The target is an EVE domain-containing protein from Priestia, with the sequence: MHYIYIINDFLVTDQDKIKAEEIVKILLNKKIWVYTPSTPNLKKMQPEDKVVVYMAGEKRKKFVGYFEIAEDINKHNFNGNTEEEEYIFNLFPLAASIKNIQLFETPIYIKDIKNDLEFIKDKKNYGVFLRSSVRAVSEKDFERILIHTN

The starting binder is a nanobody of 124 residues: QVQLQESGGGLVQAGGSLRLSCAASGRTFDIRLMGWFRQAPGKEREFVAAINWNTGNTYDADSVKGRFAISRDNAKNTVYLQMNSLKPEDTAVYYCAAVVVVLRGGTDYLRRYWGQGTQVTVSS

Co-folded model of the target and the binder:
């Protein structure tokens, strides 16, 4: 199966946040990905499933990399080495190791490829199709994203 | 570095057929995808077809579905585009593309390489 993982800034307080860029950096460096019990498609995702990471937000709206799920998604007992890591691990109680991590050398902006993607059914209002935290996509659309890397 | 060399373009009458080839050379061990894009005068470059290098699964644009077929020869690091039932609207420069996994500083990246393009002209 193929998924888009959609990530945005994580709000810590009304005035404080962990940026999506930092969350992705931490997770990729540790070679894990994190989830909540409310994550869409949680029970469907399995080892060997393919994921492309999309950073939402007005100044981002871009795909940044690819990974494969390496194990079943389960509860974790991770401890962070920084305040940010602890906050992430406390708020995302589920995790799985990831493998075959491949970053896009230049991010792929959705506005540049939306016309080639079937799951984007309204090209003017494309953002509504990227609102969920995990969206299932066809292999066809998944590979169409990858071929647009630079 | 990966170098891509297209061939097989030319002039053909509407309803005719043409077969494009694209040979990859250089550091070809980590090809992830190969494919074809095209660019007509005054238009943006658009996706035509791609093939997953490991599985052989293919992905076509709606505009060419049922008329074009992408295929591969892994031993020759070559991808082909069989174009049938050609229309004047298919007139464009066709570009080969390869997406390759590149290791840099302990991290794998995806990078796309382009060929120089080959002209296809479909006369009415």
């Amino acid at each position: 199966m193929h998924y888009i993982y959609i990530i945005n800034d994580f709000l810590v307080t009304d005035q404080d946040k962990i940026k999506a860029e930092e969350i992705v950096k931490i997770l990729l460096n540790k070679k894990i990905w994190v989830y909540t019990p409310s994550t869409p498609n949680l029970k469907k995702m399995q080892p060997e499933d393919k994921v492309v990471v999309y950073m939402a937000g007005e100044k981002r709206k871009k795909f940044v990399g690819y990974f494969e799920i390496a194990e079943d998604i389960n509860k974790h007992n991770f401890n962070g080495n920084t305040e940010e890591e602890e906050y992430i691990f406390n708020l995302f109680p589920l995790a799985a190791s990831i493998k075959n991590i491949q970053l896009f050398e230049t991010p792929i902006y959705i506005k540049d490829i939306k016309n080639d993607l079937e799951f984007i059914k309204d090209k003017k209002n494309y953002g509504v199709f990227l609102r969920s935290s995990v969206r299932a996509v066809s292999e066809k659309d998944f590979e169409r994203i990858l071929i647009h890397t630079n | 570095q990966v170098q891509l060399q297209e061939s097989g373009g030319g002039l053909v009458q509407a309803g005719g057929s043409l077969r494009l080839s694209c040979a990859a050379s250089g550091r070809t061990f980590d090809i992830r995808l190969m494919g074809w894009f095209r660019q007509a005068p005054g238009k943006e470059r658009e996706f035509v077809a791609a093939i997953n290098w490991n599985t052989g699964n293919t992905y076509d644009a709606d505009s060419v579905k049922g008329r074009f077929a992408i295929s591969r020869d892994n031993a020759k690091n070559t991808v082909y585009l069989q174009m049938n039932s050609l229309k004047p609207e298919d007139t464009a420069v066709y570009y080969c593309a390869a997406v390759v996994v590149v290791l840099r500083g302990g991290t794998d990246y995806l990078r796309r390489y382009w060929g120089q393009g080959t002209q296809v002209t479909v006369s009415s």

The site combines a target helix, which presents Glu139, Lys140, Glu143, Arg144, Leu146 and Ile147, with the tail from His148 to Asn150 and a strand running from Gln102 through Phe104 to the loop residue Glu105. Initially, the nanobody's CDR2 meets the charged part of the helix, its Leu33, Phe37, Phe47, Ala50 and Val99 surround target Ile147, and CDR3 pairs with the strand through backbone hydrogen bonds. Numbering is sequential along each chain and follows no antibody scheme. All structures and binding outcomes here are computational predictions, not measurements.

The first substitution, p.Tyr59Leu, replaces a CDR2 tyrosine that hydrogen-bonds to target Glu139 and lies against Glu139, Lys140 and Glu143. For binding, it is predicted to be inconsequential, and the starting design remains the parent, meaning the best design so far. Leucine rests on target Glu143 and Arg144, while binder Asn52 gains a hydrogen bond to Glu143. The new contacts may roughly repay those lost.

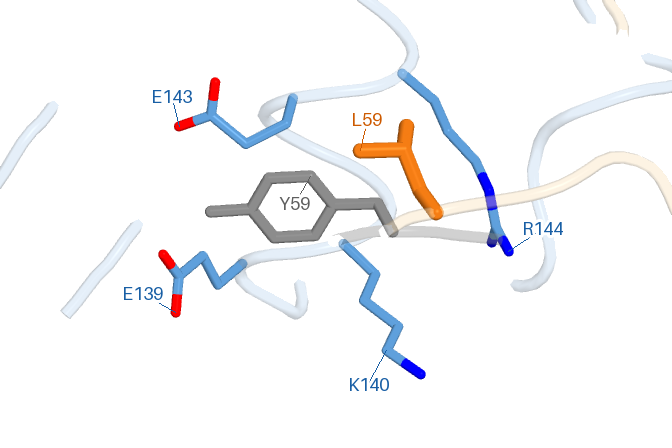
The p.Tyr59Leu substitution, with the old side chain in gray, the new in orange, and target Glu139, Lys140, Glu143 and Arg144 in blue. Each close-up shows one of several predicted models, with close polar atoms joined by dashes; the discussion ignores those that don't recur across predictions.

In CDR3, p.Tyr109Phe removes the hydroxyl from a ring that contacts target Leu103 and Glu105. Should it be made, recognition is expected to continue unaltered, so the parent is kept. Phenylalanine touches the same residues, suggesting that the hydroxyl contributes little.

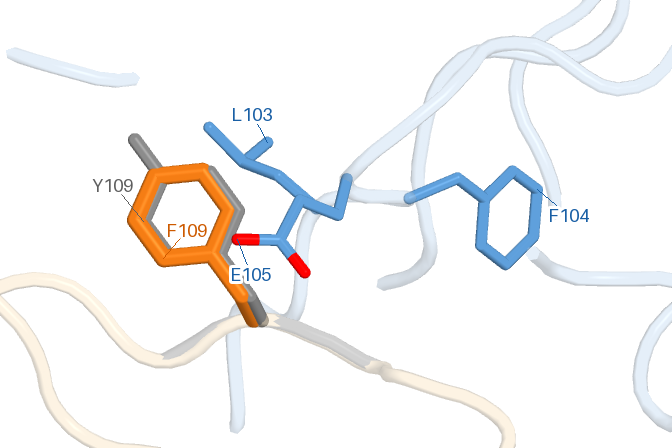
The p.Tyr109Phe substitution beside target Leu103, Phe104 and Glu105.

The p.Tyr59Asn mutant puts a short amide in place of the ring lying along target Glu139, Lys140 and Glu143. It is predicted to be by far the stronger binder and becomes the parent. Asn59 hydrogen-bonds to the backbone of target Lys140 and to Arg144, packing against both. Nearby, binder Arg32 leaves its salt bridge with Glu143 for target Tyr66 and Gln102, binder Asn52 bonds to Glu143, and binder Ala50 loses contact with Ile147. A compact hydrogen-bond donor and acceptor appears to suit this helix, and may let the surrounding interface settle differently.

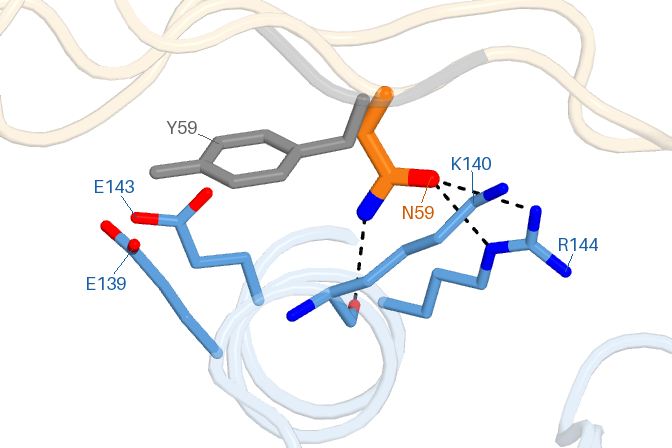
The p.Tyr59Asn substitution beside target Glu139, Lys140, Glu143 and Arg144.

The p.Asp108Asn substitution neutralizes a CDR3 residue that touches target Gln102 and pairs with the backbone of Leu103. The mutant binds better, by prediction, and is carried forward. Asparagine keeps these contacts, while binder Phe47 gains contact with target Asp116 and binder Asn52 loses its packing against Glu143. The local contacts do not explain the gain, although a neutral amide may be less costly than a carboxylate to withdraw from water.

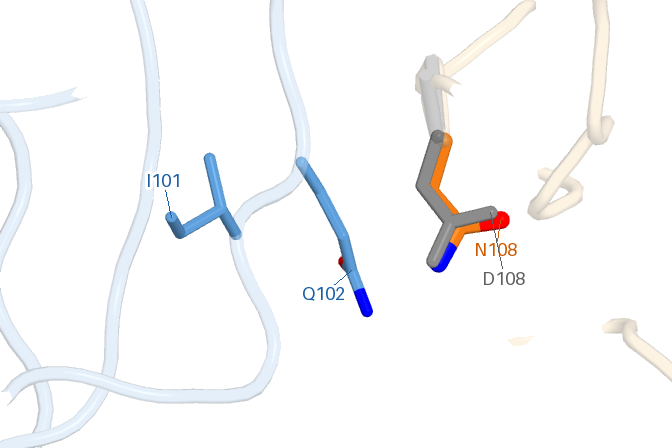
The p.Asp108Asn substitution beside target Ile101 and Gln102.

In CDR1, p.Leu33Tyr enlarges a side chain seated against target Glu143, Leu146 and Ile147. Judged against the parent, the mutant's modelled hold is much looser, and it is set aside. Tyrosine still reaches Glu143 and Leu146 but loses Ile147. The rigid ring probably fits this largely nonpolar patch less well than a branched aliphatic chain.

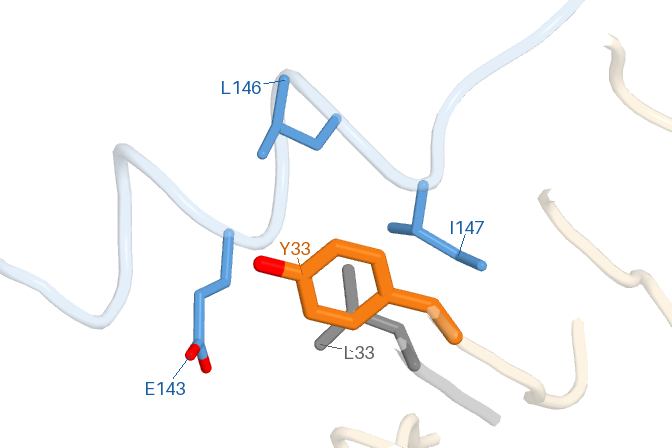
The p.Leu33Tyr substitution beside target Glu143, Leu146 and Ile147.

The p.Leu110Asn substitution makes polar a CDR3 residue that nestles among target Gln102, Phe104 and Thr149 and bonds through its backbone to Leu103 and Thr149. The mutant shows far poorer predicted binding and is not retained. Asparagine bonds to Gln102 and keeps the Leu103 pairing and Phe104 contact, but both it and binder Val99 lose target Thr149. The added polar bond apparently cannot replace leucine's hydrophobic packing between strand and tail.

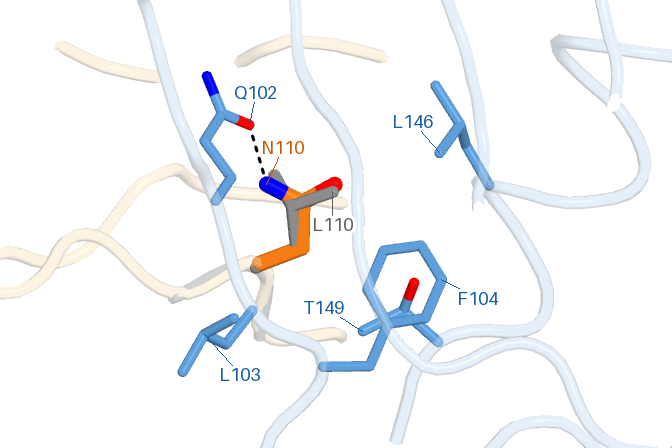
The p.Leu110Asn substitution among target Gln102, Leu103, Phe104, Leu146 and Thr149.

With p.Asn59Phe, an aromatic ring replaces the amide bonded to target Arg144 and the Lys140 backbone. For binding, this is predicted to be very harmful, and the parent stands. Phenylalanine lies against Glu139, Lys140 and Glu143 without those bonds, and binder Arg32 returns from target Tyr66 and Gln102 to Glu143. The ring seems to restore much of the starting arrangement.

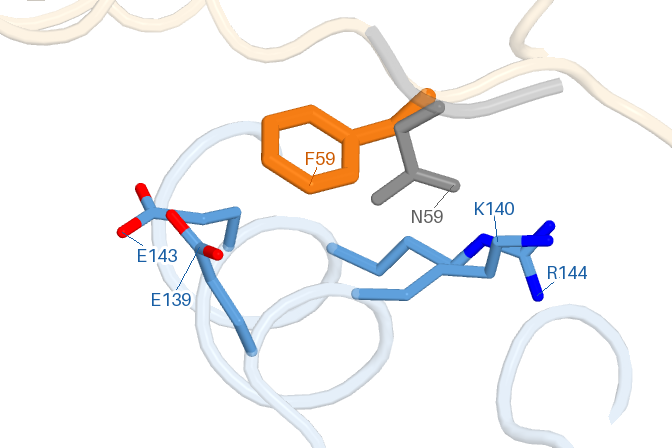
The p.Asn59Phe substitution beside target Glu139, Lys140, Glu143 and Arg144.

At the same position, p.Asn59Gly removes altogether the side chain that engages target Lys140 and Arg144. Should it be made, recognition is expected to deteriorate sharply, so asparagine stays. Glycine only grazes Lys140, and a new salt bridge from binder Lys65 to target Glu118 does not make up the difference. This suggests that asparagine's advantage depends on its own interactions, beyond any relief from bulk.

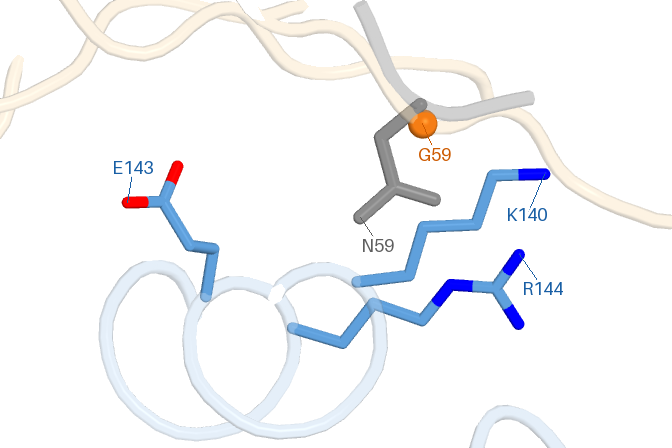
The p.Asn59Gly substitution beside target Lys140, Glu143 and Arg144.

The p.Thr55Asn mutant alters a CDR2 residue in only marginal contact with target Glu139. It is computed to be neither a stronger nor a weaker binder than the parent, which is kept. Asn55 forms a hydrogen bond to Glu139, while binder Phe47 loses target Asp116. A bond at the rim of the interface may be worth little because water competes for both partners.

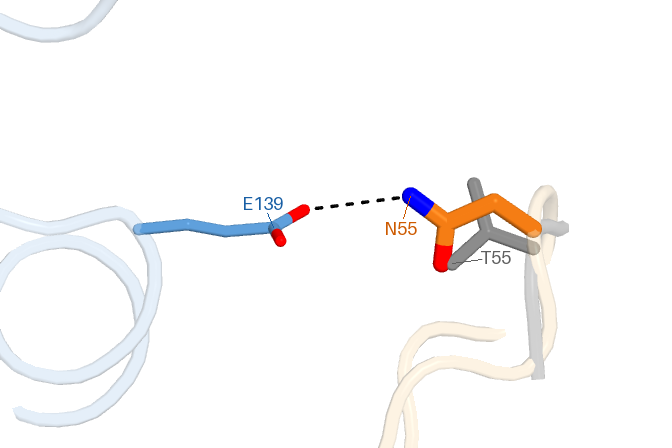
The p.Thr55Asn substitution beside target Glu139.

One residue along, p.Gly56Asn adds a side chain where the binder has no persistent target contact. The mutant is predicted to bind about equally and is not adopted. Asparagine likewise finds no lasting partner, so the position probably lies outside the working interface.

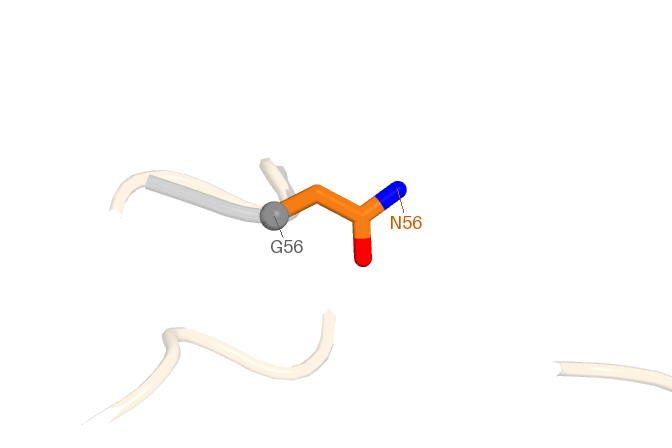
The p.Gly56Asn substitution, with no target residue close enough to be drawn.

In CDR3, p.Val99Thr exchanges a methyl group for a hydroxyl on a side chain touching target Ile147 and Thr149. The mutant's modelled hold is neither firmer nor looser, leaving the parent in place. Threonine hydrogen-bonds to the backbone of target Leu146, binder Ala97 comes against Ile147, and binder Leu110 loses Thr149. Polar gains and packing losses plausibly cancel.

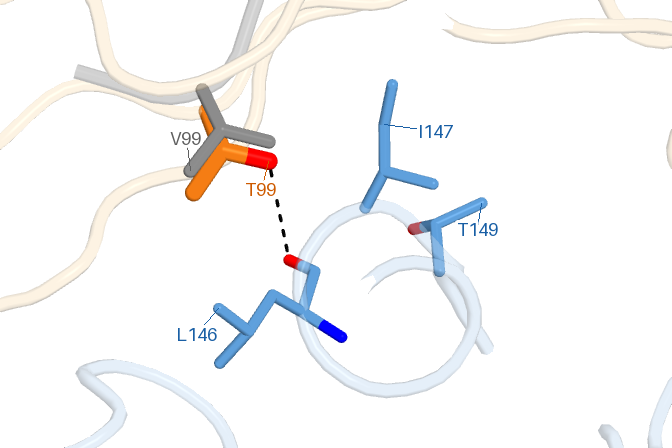
The p.Val99Thr substitution beside target Leu146, Ile147 and Thr149.

The p.Asn59Tyr substitution reinstates the original residue, now alongside Asn108, in place of the amide bonded to target Lys140 and Arg144. This mutant shows much poorer predicted binding and is discarded. Tyrosine regains its hydrogen bond to Glu139 but lacks asparagine's bonds, and binder Arg32 again switches to target Glu143. The resemblance to the phenylalanine mutant suggests that a ring is a poor match here, with or without a hydroxyl.

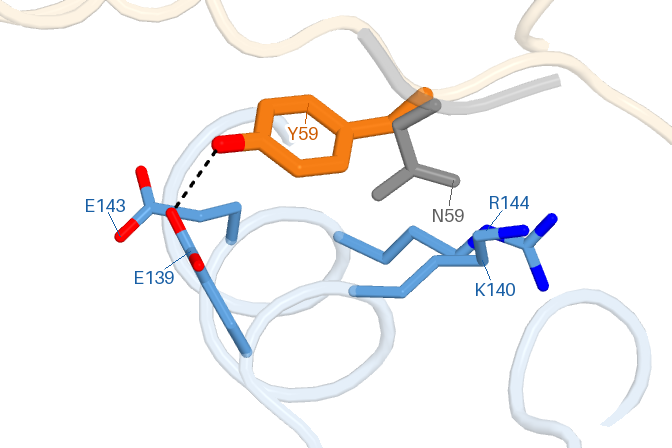
The p.Asn59Tyr substitution beside target Glu139, Lys140, Glu143 and Arg144.

Near the end of CDR3, p.Arg112His replaces an arginine that lies along target His148, Thr149 and Asn150 and bonds to the backbone of Ile147, Thr149 and Asn150. For binding, the substitution is predicted to be beneficial, and the mutant becomes the parent. Histidine sits against target Phe104, Ile147 and Thr149 and bonds to the backbone of Leu146 and His148. Binder Ala97 gains contact with Ile147, and binder Trp114 meets Thr149 as Val99 and Leu110 release it. The compact ring may fill the space between strand and helix end while still satisfying backbone polar groups.

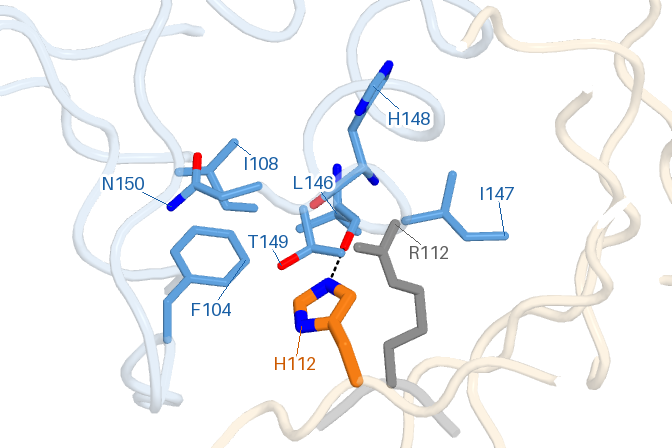
The p.Arg112His substitution among target Phe104, Ile108 and Leu146 through Asn150.

The p.Asn108Lys substitution puts a positive charge on the CDR3 residue that touches target Gln102 and pairs with Leu103. With this change, recognition is expected to continue much as before, and asparagine is retained. Lysine preserves the same contacts. Its tolerance suggests that the earlier gain here came from removing the negative charge more than from adding an amide.

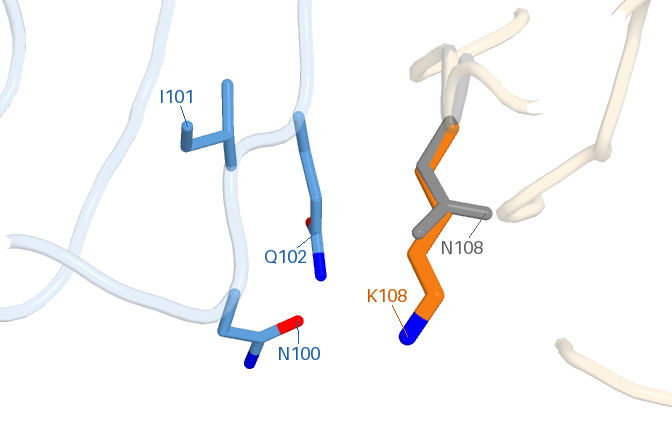
The p.Asn108Lys substitution beside target Asn100, Ile101 and Gln102.

The p.Val101Ala mutant shortens a CDR3 side chain that rests on target Gln102. It is predicted to be a weaker binder than the parent and is not carried forward. Alanine scarcely reaches Gln102, and binder Arg32, Ala97 and His112 lose their packing against target Tyr66, Ile147 and Phe104, respectively. Valine's bulk may therefore help position the binder beyond its own contact.

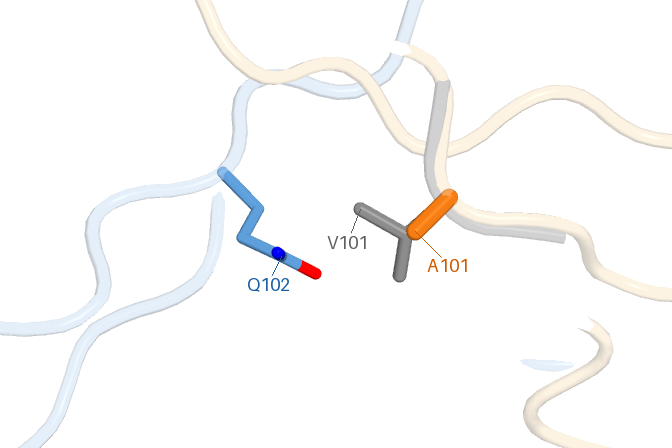
The p.Val101Ala substitution beside target Gln102.

The best design overall, predicted to bind far better than the starting nanobody and with a confidently modelled interface, is p.Tyr59Asn/p.Asp108Asn/p.Arg112His: QVQLQESGGGLVQAGGSLRLSCAASGRTFDIRLMGWFRQAPGKEREFVAAINWNTGNTNDADSVKGRFAISRDNAKNTVYLQMNSLKPEDTAVYYCAAVVVVLRGGTNYLRHYWGQGTQVTVSS

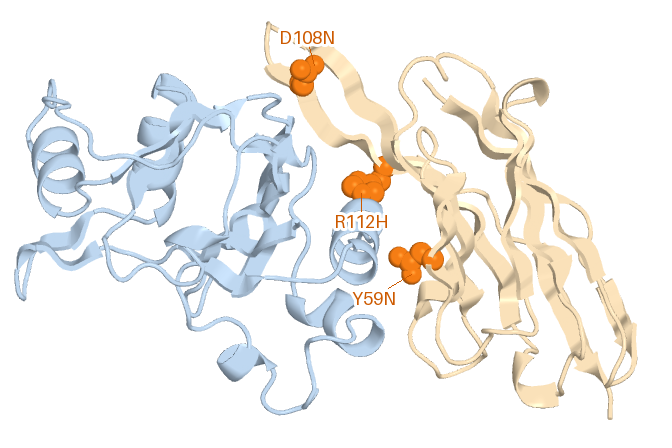
The whole final complex, with the target in pale blue, the binder in pale orange and the side chains that differ from the start as orange spheres.

The predictions favor a binder that engages the target's helix, strand and tail together. On the helix, they favor asparagine at binder position 59, bonding to target Arg144 and the Lys140 backbone, and leucine at 33, which joins Phe37 and Phe47 around target Ile147. Along the strand, the backbone of binder positions 108 and 110 pairs with the target, supported by hydrophobic side chains at 101 and 110 and by asparagine or lysine at 108. Where the helix meets the tail, histidine is preferred to arginine at binder position 112, combining ring packing with bonds to the target backbone.

Binder positions 55, 56, 99 and 109 tolerate the substitutions tried, and an extra hydrogen bond does not by itself improve predicted binding. The predictions argue against an aromatic ring, leucine or glycine at 59, tyrosine at 33, shortening to alanine at 101, aspartate at 108 and a polar amide at 110.